# Nanobody variants against a pyridoxamine 5-phosphate oxidase-related protein

The starting design is a 121-residue nanobody that has no well-defined placement on its target, a pyridoxamine 5-phosphate oxidase-related FMN-binding protein from Bacillota. All structures here are computer models, and the effects on binding are predicted from them, not measured.

Target sequence: MELKEYFASVKGTGILSTADDKGVVNAAVYASPHCLEDGLVAFIMRPRKTHENIILNPSACFLFIEAGKMEGKRIYLTKVKEEKNSELLFSLRRHCKQDESERKEDLYLVFFKVDKVRNLVGDQEV

Starting nanobody: QWQLVESGGGLVQAGGSLRLSCTASGFTSSVGTRGWYRQTAGNEREWVAWIFPRGHTVYADSVKGRFTISRDNAKNTVYLQMNSLKPEDTAVYYCAANVVDRDTRELYWYWGQGTPVTVSS

Predicted complex (target, then binder):
Amino acid sequence: MELKEYFASVKGTGILSTADDKGVVNAAVYASPHCLEDGLVAFIMRPRKTHENIILNPSACFLFIEAGKMEGKRIYLTKVKEEKNSELLFSLRRHCKQDESERKEDLYLVFFKVDKVRNLVGDQEV
Amino acid sequence: QWQLVESGGGLVQAGGSLRLSCTASGFTSSVGTRGWYRQTAGNEREWVAWIFPRGHTVYADSVKGRFTISRDNAKNTVYLQMNSLKPEDTAVYYCAANVVDRDTRELYWYWGQGTPVTVSS
């Protein structure tokens, strides 16, 4: 099953793990990625630790746990590009908020290549 | 604040080569990725390549195998070696930097003014 179909049909919890250029790790909760053409995936990031890390180190791992069970995916990623406050970014936001909140903070659409996909548990590549 | 200055653009025939340079100045505590975008008339800037602080390089599919990004840290300069050029590579090429200030943790984008590249058929 392609990742796009998988994330469209499977509910769960996602954690995006990153590290800075000195190897200091961070993990944060993220919604499932936006699956794009050419096999790229994208996350919308606020200017926080995850984004800082990926500016310094392109490697990331998205750990996804399917709701109600110990099954899911580990998706290994390499950053390729990003866009700041782009039209594509705002078109992808589910609850495009005109909330007065609020465009006080820049948003970044960060694109990744998928390097490999493994099952949540074990070492078998999928 | 960073200033980025590109050079090396010009007119070249298809199949030819150019080397672009981007020299950065005006910073002491920032680190980040350096790279290149390009823009044709009426379109948004298109990402071309990045080089990350530890030396990893990443390329758009349209330029893989033909373009090579590299750097000289002593000169604060990033290069784009463009080989096997095609008419569709015609664009204004912009140097870019996406940086973190290590002291304040603030995030910045910087752009050069652009250097035109024309590839004639």

Residues are numbered sequentially along each chain, not by an antibody scheme. Each variant is made from, and compared with, the best design so far, called the template. Edited residues always belong to the nanobody, whose binding loops are CDR1, CDR2 and CDR3.

1. What does Leu107His do in CDR3? The leucine has no reliable contacts, since the starting pose is uncertain. Predicted binding is much stronger, and this variant becomes the template. His107 lies against target Pro47, Arg48, His51, Glu52 and Ile55, with a hydrogen bond to target His51 and a backbone hydrogen bond to target Tyr108. A ring that can both pack and hydrogen-bond probably suits this partly polar patch better than leucine does.

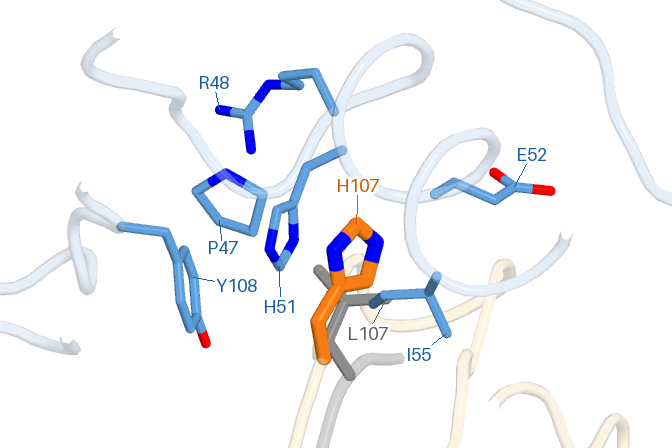
Leu107His beside target Pro47, Arg48, His51, Glu52, Ile55 and Tyr108, with the old side chain gray, the new one orange and target residues blue. In every panel, a dashed line is a polar contact in that particular model; the discussion ignores those that don't recur across predictions.

2. How does Arg105Glu fare? This CDR3 arginine rests against target Arg48, bringing positive charges close together. Predicted binding is greatly reduced, and the nanobody no longer settles into a pose. The contacts do not explain this, as charge alone would favor glutamate beside an arginine.

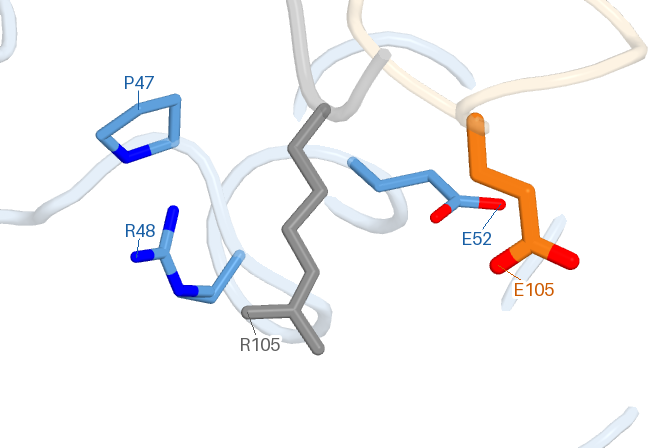
Arg105Glu overlaid on the template's pose, near target Pro47, Arg48 and Glu52.

3. What follows from Phe52Met in CDR2? The phenylalanine covers target Ile55, Leu56, Asn57 and Pro58, where a helix runs into a loop. The edit is predicted to destabilize the complex severely, leaving no dependable placement. Methionine is hydrophobic too, but its flexible chain may be a poor substitute for a broad, flat ring.

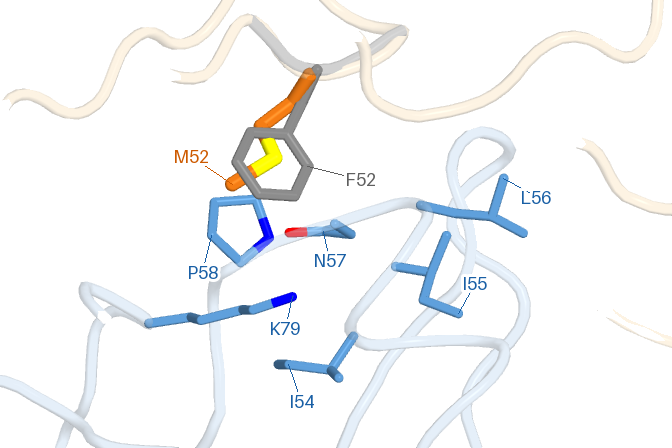
Phe52Met overlaid on the template's pose, with target Ile54 through Pro58 and Lys79.

4. And Phe52Leu, against that same stretch from target Ile55 to Pro58? Predicted binding is far weaker, and the pose is again uncertain. Together with the methionine result, this suggests that the surface calls for a particular shape as well as hydrophobicity.

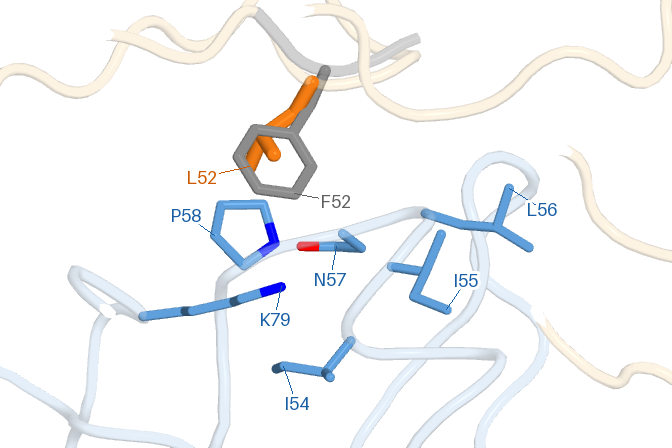
Phe52Leu overlaid on the template's pose, with target Ile54 through Pro58 and Lys79.

5. What comes of Arg54Tyr/His107Tyr? Arg54 in CDR2 touches target Asp21 and hydrogen-bonds to its backbone, while His107 occupies the patch around target His51. Predicted binding is sharply reduced, and no new contacts can be trusted. Tyrosine may be too long to reproduce the histidine's hydrogen bond, but losing the arginine could equally be responsible.

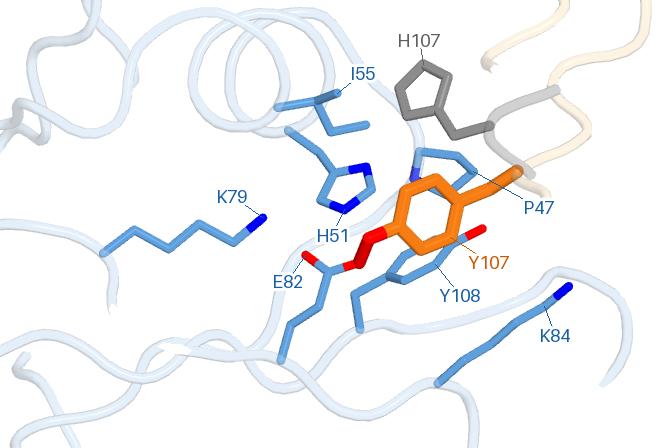
His107Tyr with target residues including Pro47, His51, Ile55 and Tyr108.

6. How does CDR3 respond to Val100Ala/Arg105Asn? Val100 meets target Glu52 and Ile55, and Arg105 lies against target Arg48. The pair is predicted to destabilize the complex greatly, and no clear pose emerges. Both edits shorten side chains and may remove useful packing, though their effects cannot be separated.

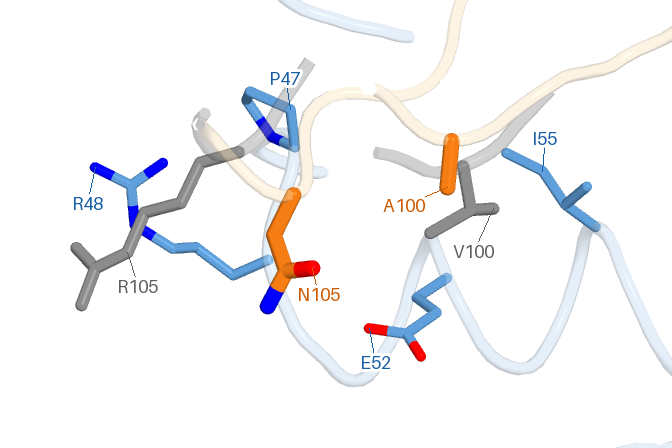
Val100Ala/Arg105Asn overlaid on the template's pose, with target Pro47, Arg48, Glu52 and Ile55.

7. What is the effect of Thr33Ser/His56Gln? Thr33 in CDR1 hydrogen-bonds to the backbone of target Ile55 through both its own backbone and its side chain, and His56 in CDR2 leans on target Pro58. Predicted binding is improved, so both edits join the template. Ser33, which retains a hydroxyl, and Gln56 preserve those contacts. Elsewhere, nanobody Val31 reaches target Leu56 and nanobody Val58 reaches target Pro58. Nanobody Trp50 trades its packing along target Lys79, Val80 and Lys81 for a hydrogen bond to that valine's backbone. The gain may come from this resettling of the interface, and neither edit can be credited alone.

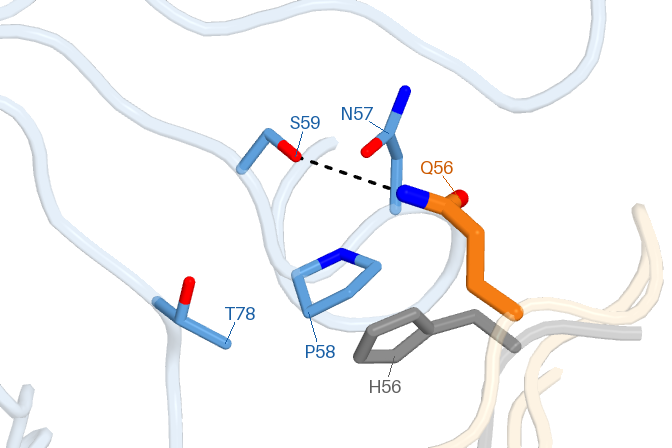
His56Gln with target Asn57, Pro58, Ser59 and Thr78.

8. What happens with Phe52Leu/Arg54Trp? In the current template, Phe52 touches target Lys79 as well as Ile55 through Pro58, and Arg54 still bonds to the backbone of target Asp21. Predicted binding is much weaker, with no settled arrangement of the chains. Phe52Leu was already damaging by itself, so this says little about the tryptophan except that it brings no rescue.

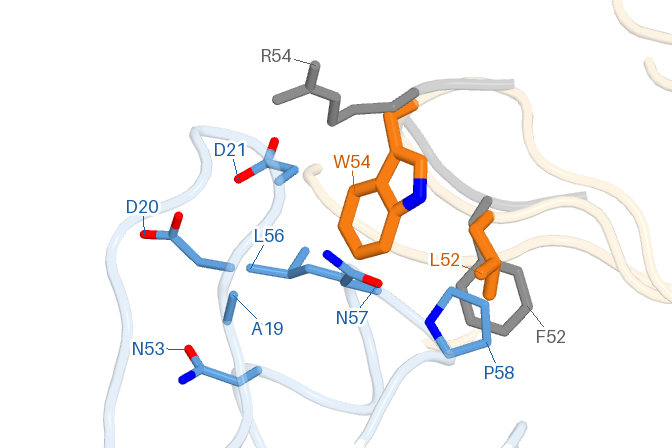
Phe52Leu/Arg54Trp overlaid on the template's pose, with target residues including Asp21, Leu56, Asn57 and Pro58.

9. Where does Val58His/Trp109His lead? Val58 in CDR2 contacts target Pro58 and Thr78, while Trp109 in CDR3 rests on target Glu82 and hydrogen-bonds to it. These edits are predicted to destabilize the complex markedly. Yet the histidines keep all of those contacts, and His109 adds one with target Tyr108. The contacts alone do not account for the loss, although a smaller nonpolar surface might contribute.

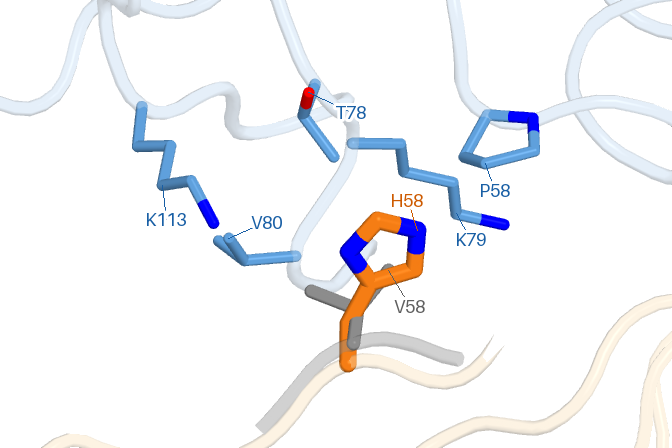
Val58His with target Pro58, Thr78, Lys79, Val80 and Lys113.

10. What does Val58Tyr/His107Phe change? Val58 sits by target Pro58 and Thr78. His107 touches target Pro47, His51, Glu52 and Ile55, hydrogen-bonding to His51. Predicted binding is greatly reduced, and the placement becomes unreliable. Phenylalanine cannot supply that side-chain hydrogen bond, and tyrosine may crowd the valine's site, so either edit could matter.

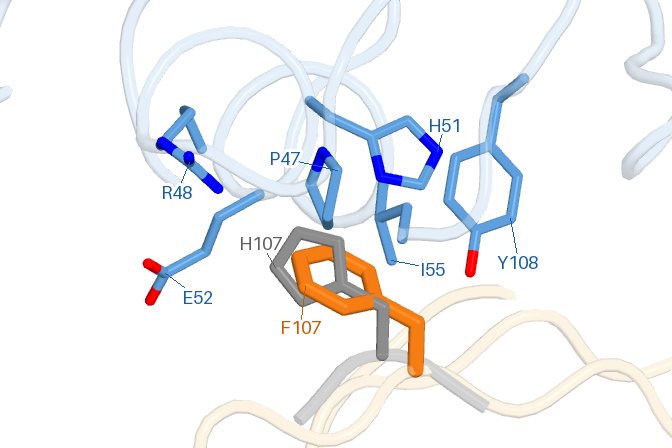
His107Phe with target Pro47, Arg48, His51, Glu52, Ile55 and Tyr108.

11. How does Gly32Ala/Phe52Tyr compare with the template? Gly32 in CDR1 only grazes target Ile55 and Leu56, while Phe52 contacts target Ile55 through Pro58 and Lys79. Predicted binding is stronger, and both edits are carried forward. Ala32 just brushes target Leu56, and Tyr52 keeps the ring's contacts except for target Lys79. Hydrogen bonds disappear between nanobody Trp50 and the backbone of target Val80, and between nanobody Asn98 and target Glu82, so the contacts offer no clear reason for the gain. Tyrosine preserves the six-membered ring and alanine may stiffen CDR1, but neither edit is tested alone.

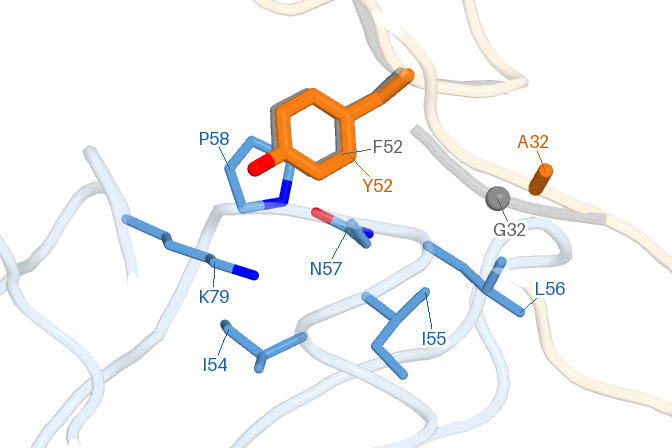
Gly32Ala/Phe52Tyr with target Ile54 through Pro58 and Lys79.

12. What results from Tyr52His/Arg105Lys? Tyr52 spans target Ile55 through Pro58, and Arg105 now forms a salt bridge with target Glu52 while lying near the positive target Lys49. Predicted binding is far weaker, and the model finds no convincing pose. Histidine's smaller, more polar ring may cover the surface poorly, or lysine may lack arginine's reach despite sharing its charge.

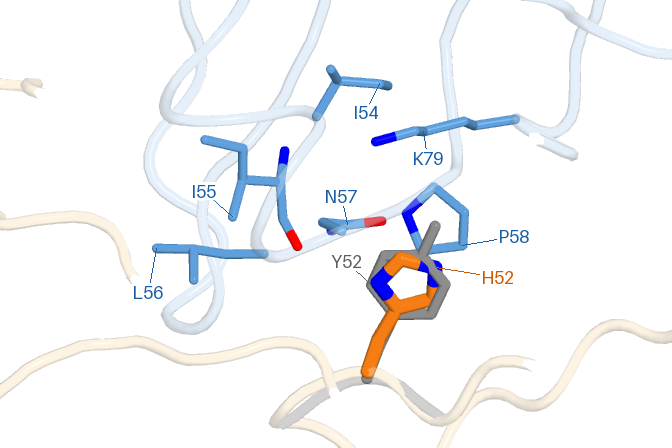
Tyr52His overlaid on the template's pose, with target Ile54 through Pro58 and Lys79.

13. What about Arg54His/Asn98Val? Arg54 lies against target Asp21, and Asn98 in CDR3 against target Ile55. The combination is predicted to destabilize the complex strongly. Val98 keeps the asparagine's partner, but His54 touches target Asn57 in place of Asp21. Nanobody Gln56 gains a hydrogen bond to target Ser59, and nanobody Arg105 is no longer close to target Lys49. Nanobody His107 picks up target Tyr108 but loses target Pro47 and its hydrogen bond to target His51. That disturbance, or the removal of a positive charge beside the aspartate, may underlie the loss.

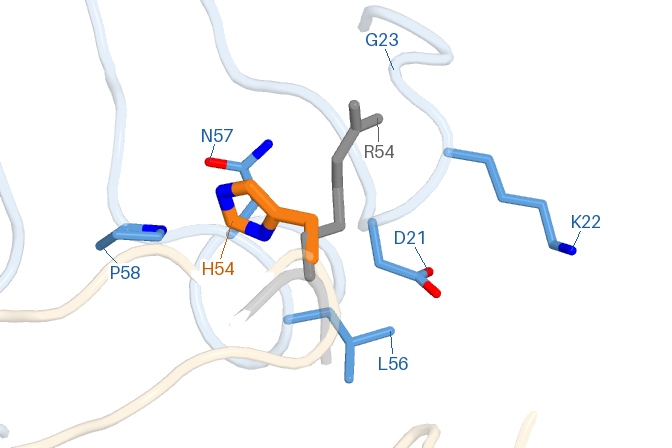
Arg54His with target Asp21 through Gly23 and Leu56 through Pro58.

14. How does Val58Asp/Trp109Phe turn out? Val58 now rests on target Val80, and Trp109 still packs against and hydrogen-bonds to target Glu82. Predicted binding is severely reduced, with the nanobody's position left unresolved. Aspartate would put a charge against a nonpolar side chain, and phenylalanine lacks tryptophan's hydrogen-bond donor. Both are plausible costs.

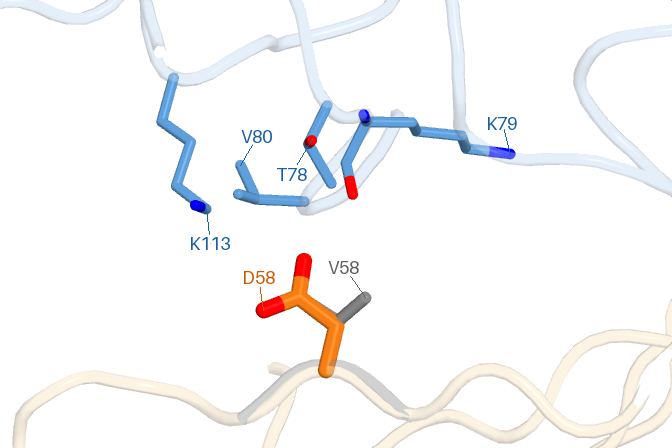
Val58Asp overlaid on the template's pose, with target Thr78, Lys79, Val80 and Lys113.

15. What does Asn98Met do where the asparagine touches target Ile55? Predicted binding is weaker, though the drop is less steep than the earlier ones. Met98 keeps that contact and also reaches target Glu82. The extra contact may be of little use because it sets a nonpolar side chain beside a charged one.

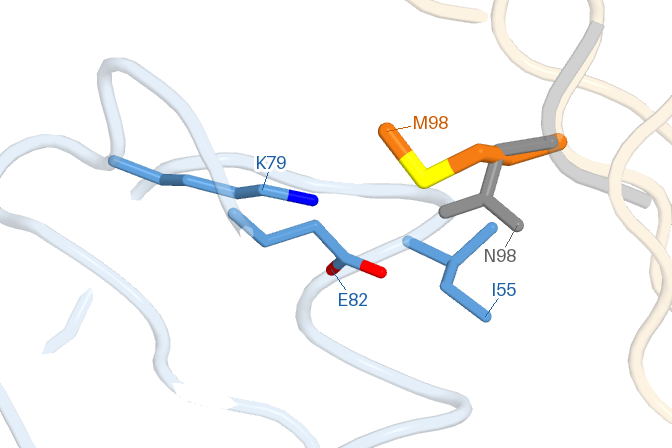
Asn98Met with target Ile55, Lys79 and Glu82.

16. How does CDR2 take Gln56Phe/Val58Phe? Gln56 sits on target Pro58, and Val58 on target Val80. The edits are predicted to destabilize the complex greatly. Phe56 makes only glancing contact with target Asn57 and Pro58, while Phe58 meets target Pro58 and Thr78. Nanobody Trp47 loses its hydrogen bond to the backbone of target Val80 and its contact with target Lys81, and the salt bridge from nanobody Arg105 to target Glu52 breaks. The added bulk may shift the whole nanobody on the target.

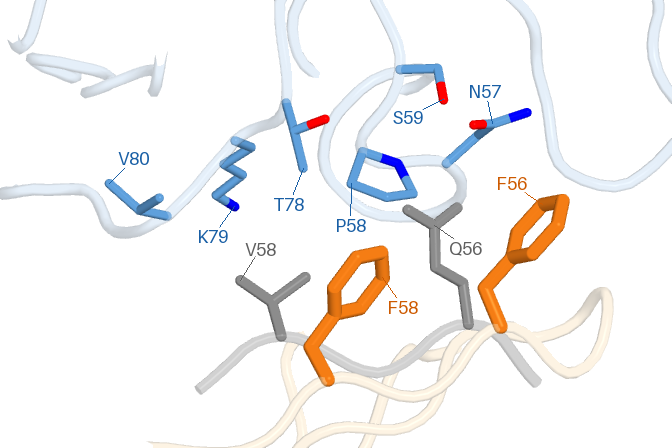
Gln56Phe/Val58Phe with target Asn57 through Ser59 and Thr78 through Val80.

The best design overall is variant 11, which carries Gly32Ala/Thr33Ser/Phe52Tyr/His56Gln/Leu107His. Its predicted binding is much stronger than that of the starting design, and its interface is modelled with confidence.

Final nanobody: QWQLVESGGGLVQAGGSLRLSCTASGFTSSVASRGWYRQTAGNEREWVAWIYPRGQTVYADSVKGRFTISRDNAKNTVYLQMNSLKPEDTAVYYCAANVVDRDTREHYWYWGQGTPVTVSS

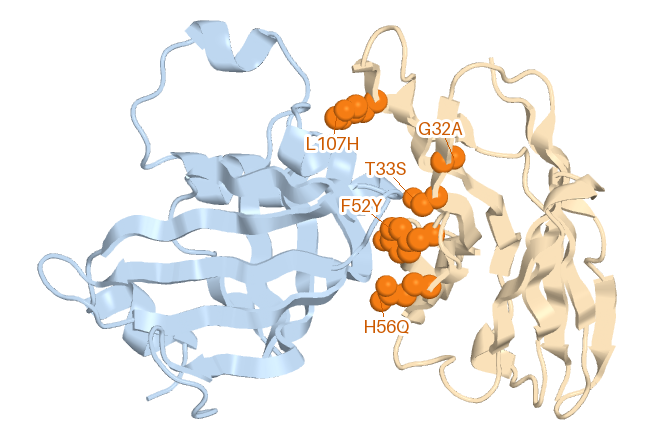
The whole final complex, with the target pale blue, the nanobody pale orange and side chains that differ from the start as orange spheres.

The predictions favor a binder that covers the helix end and loop from target Ile55 to Pro58. Binder position 52 does best with a six-membered aromatic ring, tyrosine or phenylalanine. Around it, binder Val31, Pro53, Gln56, Asn98 and Val100 complete the packing, and a small hydroxyl side chain at position 33 bonds to the backbone of target Ile55. The clearest single preference is histidine at binder position 107, where it lies along the helix and hydrogen-bonds to target His51.

Around this center, the favored design pairs binder Arg102 and Arg54 with target Asp21, binder Arg105 with target Glu52, and binder Trp109 with target Glu82. Its framework Trp47 and compact, nonpolar Val58 meet target Val80.

On the binder, the predictions argue against methionine or leucine at 52, glutamate at 105, leucine at 107 and, less strongly, methionine at 98. They also disfavor bulky or charged residues at 58, tyrosine or phenylalanine at 107, and replacement of Arg54, Val100 or Trp109, although that evidence comes only from paired edits. Arginine at 105 appears worth keeping even beside a positive target residue, since every variant that replaces it has much weaker predicted binding.